# Shaping a nanobody against a C_GCAxxG_C_C family protein

The target is a bacterial protein of the C_GCAxxG_C_C family, or possibly one domain of it.

Target sequence: MSTTEIQSERDEKIKDCLIKSRNCAQTSFAILQEQFGLDGDRVLKALTAFPGIALRCETCGAVTGGMMALGLVFGREELDDEQGFQTALVAARTFCQRFEQELGSTMCGDIQESKFGRKFDLVDPEQLAAWEAANPVDKCSAVVSTGVRIAAEIIAESRQG

Starting nanobody: QVQLQESGGGLVQAGGSLRLSCAASGSISGFLLVGWYRQAPGKEREFVAAINFLGKTGYADSVKGRFTISRDNAKNTVYLQMNSLKPEDTAVYYCAVGRGPFGPADYWGQGTQVTVSS

Predicted starting complex, target first:
């Protein structure tokens, strides 16, 4: 199966999961959890309120979900493990750099401005109605797909050498 | 699991008023948004009004200044006071409770008909 075929199948799963869960952070993590066999059901639960950091247009859920998957792969279990801390930081900064190169920002508000021409406070009733009219599933699934691909590439690179 | 029951619809002359109620079978205080949508024949369902968990309200431009949404958390009930009704307000009005940002509602009532005669 080619790289393009793998990405197409994953992208359809991402869209389906985003529709079902309505949560870009949990979708991002769940797809990576499945792909890499990550032991992370408690992490999935903890990510529940992470889209835009409680819908505040802050850090994108594709970033927080991806970084939790990277944390399960590269993170330390002992708080005094300095090498483990540095290893996880290198992976996380690499993810953010590549994500910014493709999408311009890790912040949900900036990405919304780029994709929709404005940002939305999704707990404001009028702004949520405008958001729903703007085809948010297609635009958000593309962002999640980008984040998932970048995280998957970082994990795969580490296993090659 | 939340059941919603609308009431208060009916026939009214233009310029008149109606008050819609939506009683929920369970707690709605934990939902980000509770509100009203409407659908006229041959048209798509449209947003009318909503109230969020902090009590902030919002309205469609077409009803702003004429409609008022409120809620009573102790009774698990949402109200829509509709004043200065116009024939264009004729529609089935639906109460709705949503769970997140990718759609307005997972729980809808059956709807109540509002008809405004000229």
């Amino acid at each position: 199966m080619s790289t393009t075929e793998i990405q197409s199948e994953r992208d359809e799963k991402i869209k389906d999961c985003l529709i079902k869960s309505r949560n870009c952070a949990q979708t991002s993590f769940a797809i990576l959890q499945e792909q890499f066999g990550l032991d992370g059901d408690r992490v999935l639960k903890a990510l529940t309120a992470f889209p835009g950091i409680a819908l505040r247009c802050e850090t994108c859920g594709a970033v927080t979900g991806g970084m939790m998957a990277l944390g399960l792969v590269f993170g330390r279990e002992e708080l005094d493990d300095e090498q483990g801390f540095q290893t996880a930081l290198v992976a996380a900064r690499t993810f953010c750099q590549r994500f910014e190169q493709e999408l311009g920002s890790t912040m949900c508000g900036d990405i919304q401005e780029s994709k929709f021409g404005r940002k939305f406070d999704l707990v404001d009733p009028e702004q949520l109605a405008a958001w729903e009219a703007a085809n948010p599933v297609d635009k958000c699934s593309a962002v999640v797909s980008t984040g998932v691909r970048i995280a998957a590439e970082i994990i795969a690179e580490s296993r090659q050498g | 699991q939340v059941q919603l029951q609308e009431s208060g619809g009916g026939l009214v002359q233009a310029g008149g008023s109606l008050r819609l109620s939506c009683a929920a079978s369970g707690s709605i205080s934990g939902f980000l948004l509770v509100g009203w949508y409407r659908q006229a024949p041959g048209k798509e369902r449209e947003f009318v009004a909503a109230i969020n968990f902090l009590g902030k309200t919002g309205y469609a431009d077409s009803v702003k200044g004429r409609f008022t949404i409120s809620r009573d958390n102790a009774k698990n009930t949402v109200y829509l006071q509709m004043n200065s009704l116009k024939p264009e307000d004729t529609a089935v009005y639906y109460c709705a409770v949503g769970r997140g940002p990718f759609g307005p509602a997972d729980y809808w009532g059956q709807g109540t008909q509002v008809t405004v005669s000229s």

The target's site combines helical residues (including L18, P125, E126, L128, A129, W131, E132 and C140) with loop residues R22, N23, L55, L122 and V123. Numbering runs sequentially along each chain and follows no antibody scheme. All structures and outcomes here are computed, and none has been checked by experiment.

The starting nanobody serves as the first running best.

## G58R/P101Y/P104I

What happens when G58R/P101Y/P104I enlarges side chains in CDR2 and CDR3? The design ranks worse. Binder R58 presses against target P125, E126 and A129, Y101 reaches beyond target L122 to R22, P51 and L55, and I104 grazes target E132. However, binder F47, A50 and Y59 lose contacts, suggesting that the added bulk unsettles the fit.

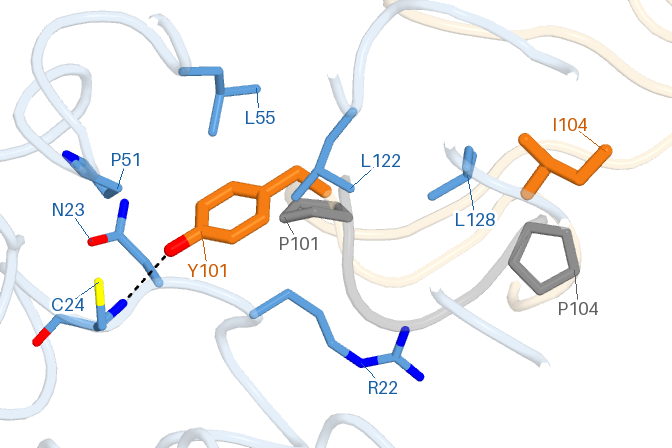
P101Y/P104I near target R22, L55 and L122, with old side chains gray, new ones orange and target residues blue. Here and below, any dashes link polar atoms that lie close in one sampled model; the text goes by what most predictions agree on, which may be fewer bonds.

## L32F/G103A

How does L32F/G103A fare, adding a ring in CDR1 and a methyl group in CDR3? It ranks better and becomes the running best. Binder residue 32 trades target V123 for L55 and L128, while A103 keeps the backbone hydrogen bond to target R22 and adds packing there. Fuller nonpolar contact may explain the gain, though neither mutation is tested alone.

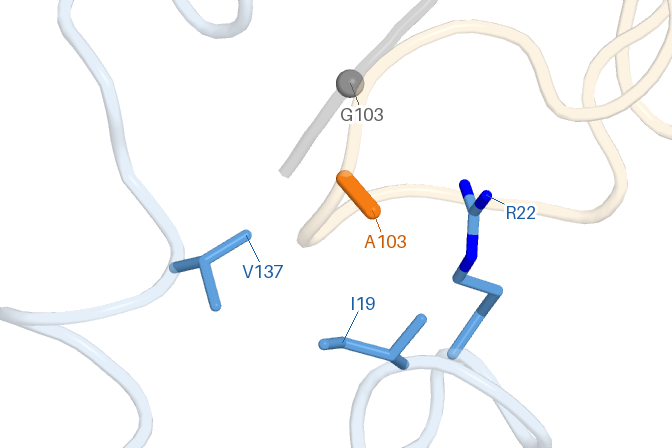
G103A near target I19, R22 and V137, with the old binder laid onto the new pose.

## G58V

What does G58V do in CDR2? Predicted binding is far weaker. Valine rests against target P125 and E126, which glycine only brushes, but binder L33, Y37 and F47 lose their contacts with target L128, E132 and A129. The side chain probably wedges the surfaces apart.

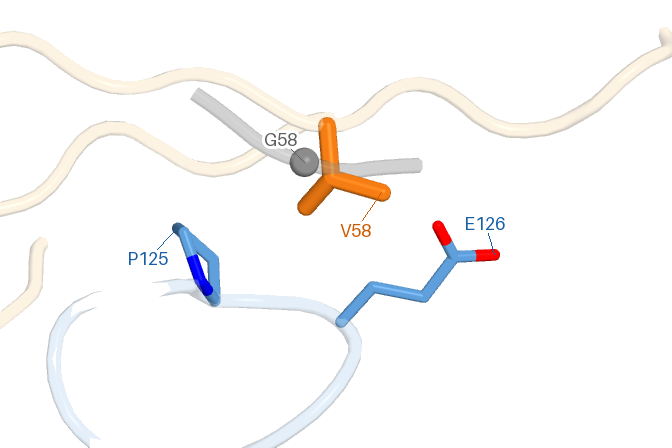
G58V beside target P125 and E126.

## Y59K/G100E

How are the new charges of Y59K/G100E received? This design ranks far worse. In the running best, binder Y59 makes a backbone hydrogen bond to target E126, and G100 in CDR3 skims target R22. The variant has no reliable pose, so contacts cannot explain the drop.

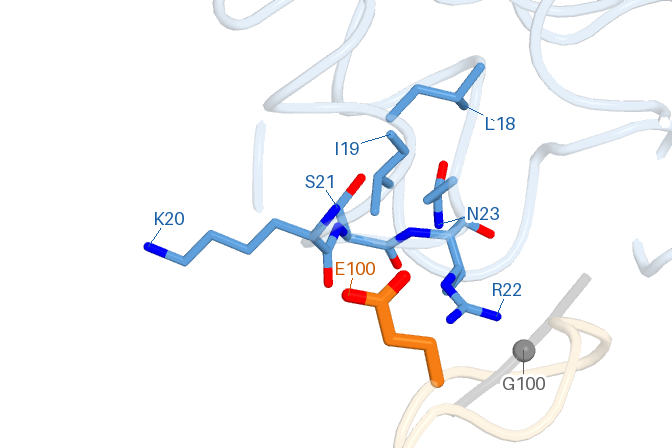
G100E near target K20, S21 and R22, with the variant laid onto the earlier pose.

## F32L/G58R

What follows when F32L/G58R restores the CDR1 leucine and puts arginine in CDR2? The nanobody is predicted to bind far more weakly. It gives up both the ring lying against target L55 and L128 and the glycine beside target P125, but its placement is too uncertain to describe new contacts.

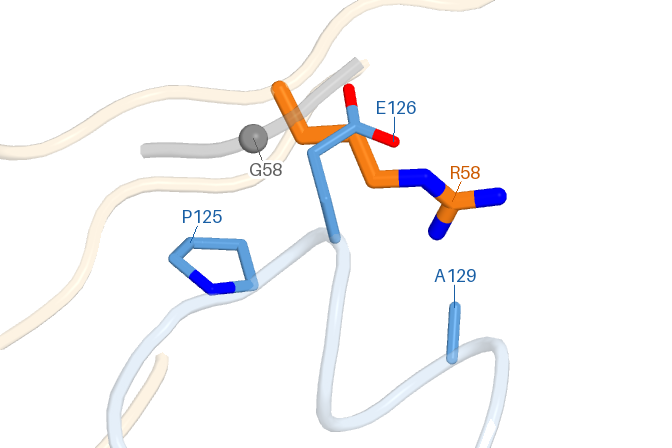
G58R near target P125, E126 and A129.

## R99K

Does exchanging positive side chains in CDR3 through R99K matter? The ranking stays about the same, and the mutation is left aside. Arginine hydrogen-bonds to the backbone of target K20 but sits near the like charge of target R22, which lysine only grazes. Lost contacts and eased repulsion may cancel.

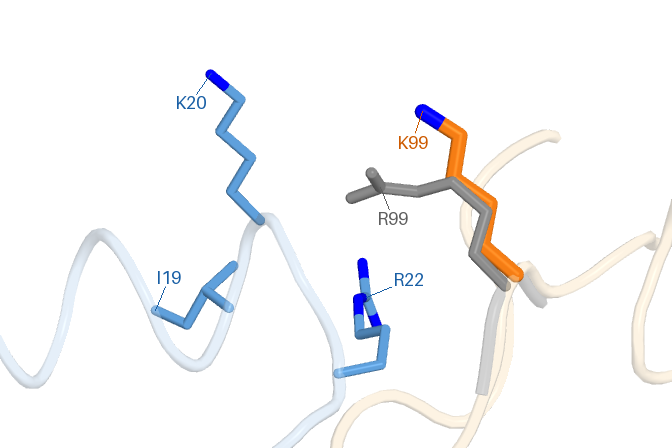
R99K near target I19, K20 and R22.

## G100W

What if G100W replaces a CDR3 glycine with the largest side chain? The result ranks far worse. Where glycine skims target R22, tryptophan covers target L55, L122, V123 and L128. Binder P101 loses target L122 and F102 loses target N23, so the ring may gain its place by disturbing the loop.

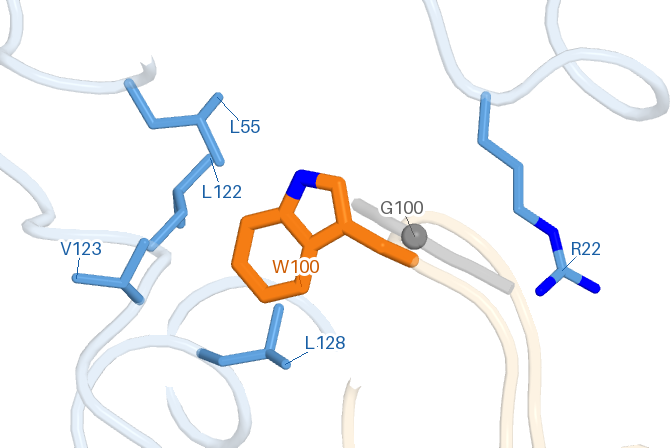
G100W among target R22, L55, L122, V123 and L128.

## P101D/F102W

How does CDR3 respond to P101D/F102W? Much weaker binding is predicted. Binder D101 keeps proline's contact with target L122 and adds L55, placing a charge against nonpolar side chains, which is probably costly. W102 retains much of phenylalanine's packing but loses target N23 and C24. Either mutation could be responsible.

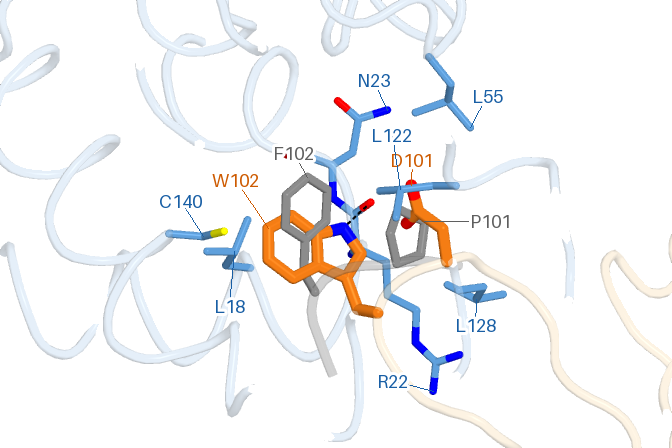
P101D/F102W near target L18, R22, L55, L122 and C140.

## G100Y/F102R

What comes of G100Y/F102R in the same loop? It ranks far worse. Binder Y100 leans on target R22 more than glycine does, but R102 finds no stable partner, whereas phenylalanine nestles among target L18, W131 and C140. Emptying that hydrophobic patch is a likely cost, alongside losing the glycine.

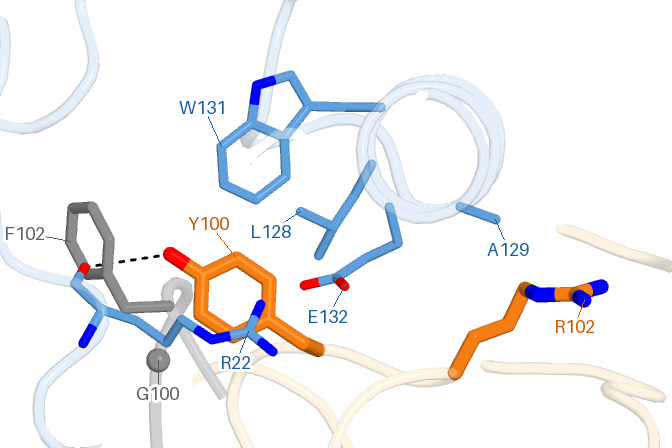
G100Y/F102R near target R22, W131 and E132, with the old binder laid onto the new pose.

## G58Y/F102M/A103E

Where does G58Y/F102M/A103E land? It ranks far worse than the running best. The mutations alter binder positions facing target P125, W131 and R22, respectively, but no dependable pose emerges to show what replaces those contacts.

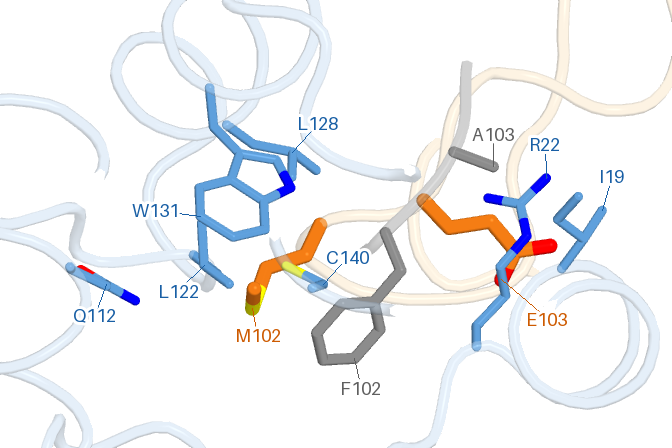
F102M/A103E near target R22, W131 and C140, with the variant laid onto the earlier pose.

## Y59R/F102L

What is the effect of removing two aromatic rings with Y59R/F102L? Predicted binding is essentially unchanged, and the running best stays. Binder R59 preserves the backbone hydrogen bond to target E126. L102 still meets target L18, R22 and C140, exchanging N23, C24 and W131 for P136 and V137. Leucine apparently can stand in for phenylalanine here.

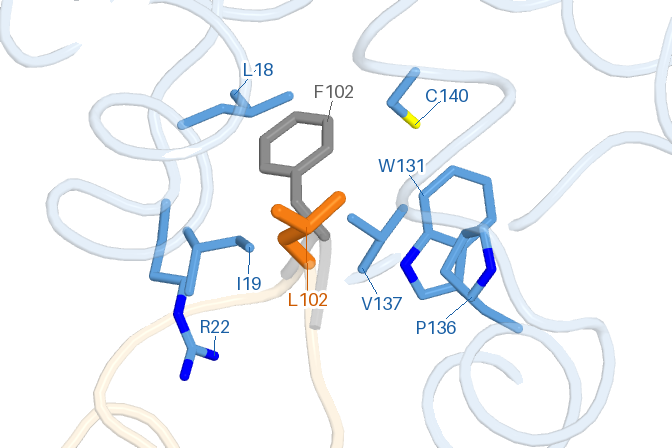
F102L among target L18, R22, P136, V137 and C140.

## P101I/P104V/D106S

How does P101I/P104V/D106S, replacing two prolines and an acid in CDR3, compare? It ranks worse. Binder I101 adds target L55 and L128 to its L122 contact, and residue 104 moves from a backbone bond with target R22 to packing against E132. S106 offers target R22 a hydrogen bond in place of a salt bridge. The lost charge pair or a looser loop may outweigh the extra packing.

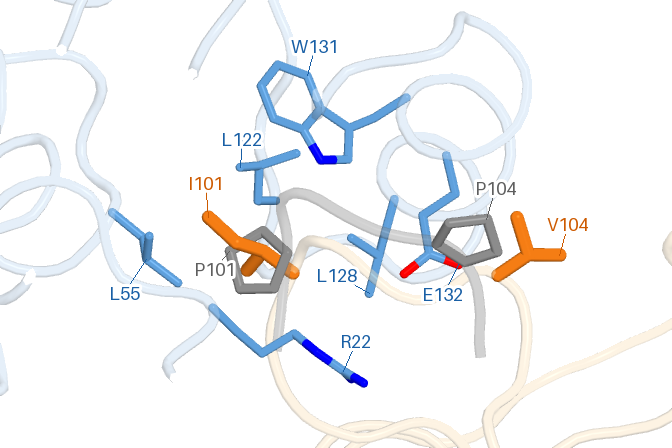
P101I/P104V near target R22, L55, L122, L128 and E132.

## G58L

What does the leucine of G58L bring to CDR2? The design is predicted to bind far more weakly. Like valine, leucine turns a light touch on target P125 and E126 into packing, while binder L33, Y37 and F47 lose the same contacts. The repetition suggests there is little room for a side chain.

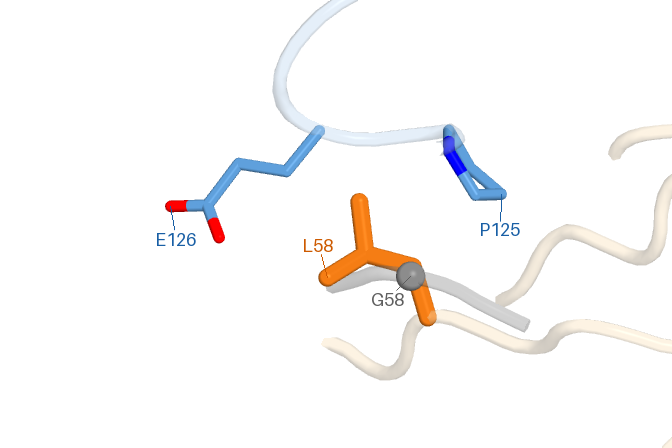
G58L beside target P125 and E126.

## F32T/P101R

How do the polar replacements of F32T/P101R perform? Together they rank far worse. Binder T32 loses the ring's contacts with target L55 and L128. R101 leaves target L122 for R22 and W131, and hydrogen-bonds to R22 and E132. These bonds seemingly cannot repay the lost hydrophobic packing.

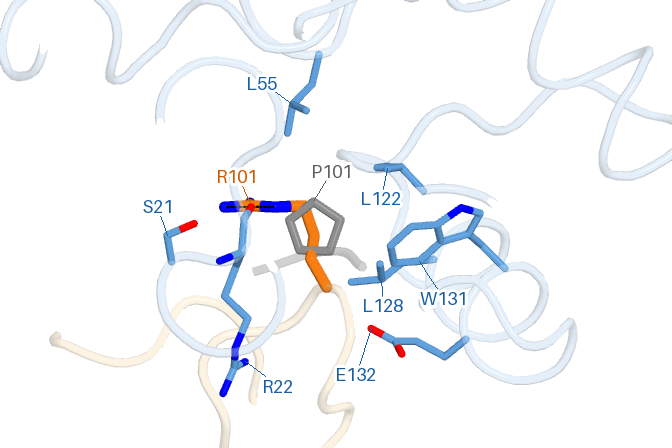
P101R near target R22, L122, W131 and E132.

## L33E

What happens when L33E puts an acid in CDR1? The nanobody is predicted to bind more tightly, and this becomes the running best. Glutamate keeps leucine's contact with target P125 but loses L128, while binder L54 gains target V123. No new salt bridge appears, and the contacts do not clearly explain the gain.

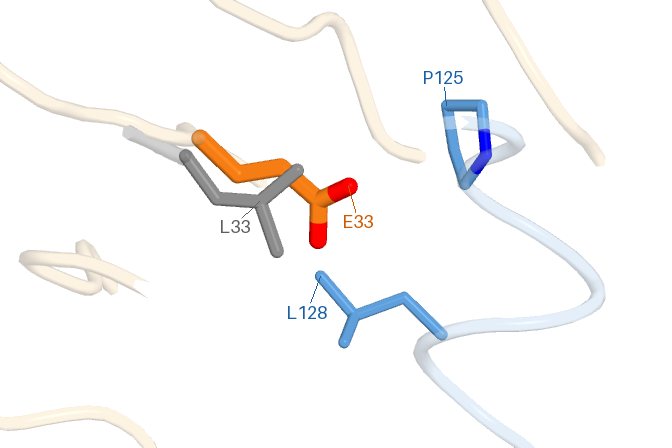
L33E beside target P125 and L128.

## F53L

What does trimming a CDR2 ring with F53L change? The design ranks far worse. Phenylalanine only brushes target V123, and leucine has no lasting contact. Yet binder F32 slips from target L55 and L128 to V123, and N52 stops packing against target P125. F53 may therefore help position its neighbours.

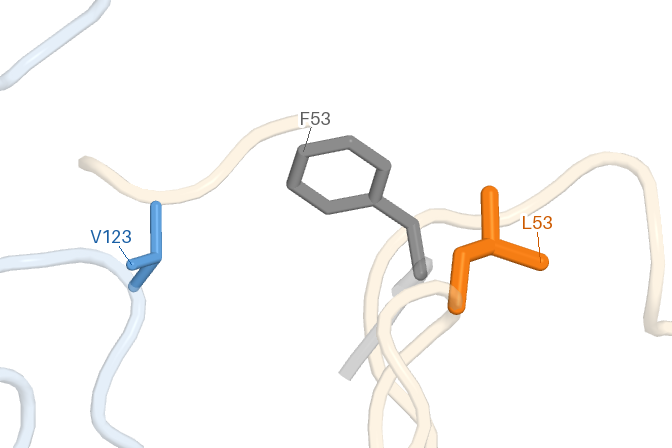
F53L beside target V123.

## G98A/R99K/A103K

How does G98A/R99K/A103K play out in CDR3? It ranks better and is carried forward. Binder residue 98 still has no stable target contact, and K99 gives up the bond to target K20, only grazing R22. K103 lies against target R22 despite their like charges, and its backbone bond switches from R22 to E132. Binder P101 and F102 gain backbone bonds to target R22 and E132, respectively. The loop seems to settle differently, though no single mutation can be credited.

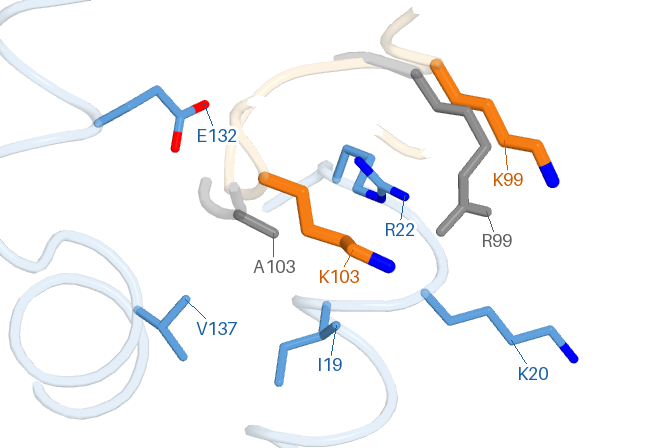
R99K/A103K near target K20, R22 and E132.

## What this target wants

The best design overall carries L32F/L33E/G98A/R99K/G103K and ranks far better than the start.

Its sequence: QVQLQESGGGLVQAGGSLRLSCAASGSISGFFEVGWYRQAPGKEREFVAAINFLGKTGYADSVKGRFTISRDNAKNTVYLQMNSLKPEDTAVYYCAVAKGPFKPADYWGQGTQVTVSS

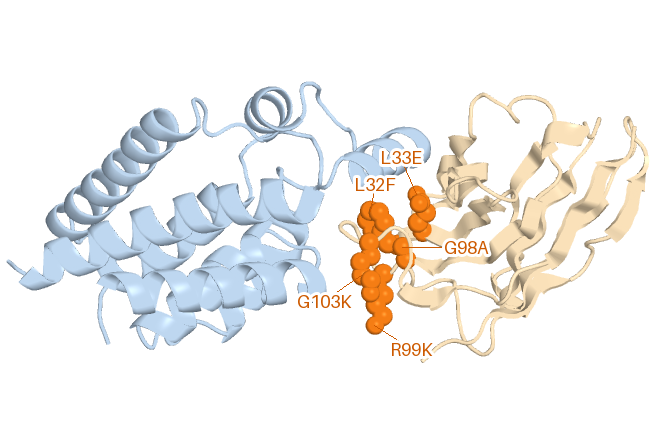
The whole final complex, with the target pale blue, the binder pale orange and side chains that differ from the start as orange spheres.

The predictions favor hydrophobic binder side chains at the centre: F32 against target L55 and L128, P101 against target L122 and W131, and F102, or perhaps leucine, against target L18, V137 and C140. Around them, CDR3 makes backbone hydrogen bonds with target R22 and E132, while binder D106 and K64 form salt bridges with target R22 and E126. Glutamate is preferred to leucine at binder position 33, and phenylalanine to leucine at 53. A98, K99 and K103 are favored as a set.

The predictions also favor keeping glycine at binder positions 58 and 100, since every design replacing either ranks worse. Charges at 101 or 102 look best avoided, although they appear only alongside other mutations. Above all, the modelled interface disfavors bulk that gains local contacts by displacing those its neighbours already make.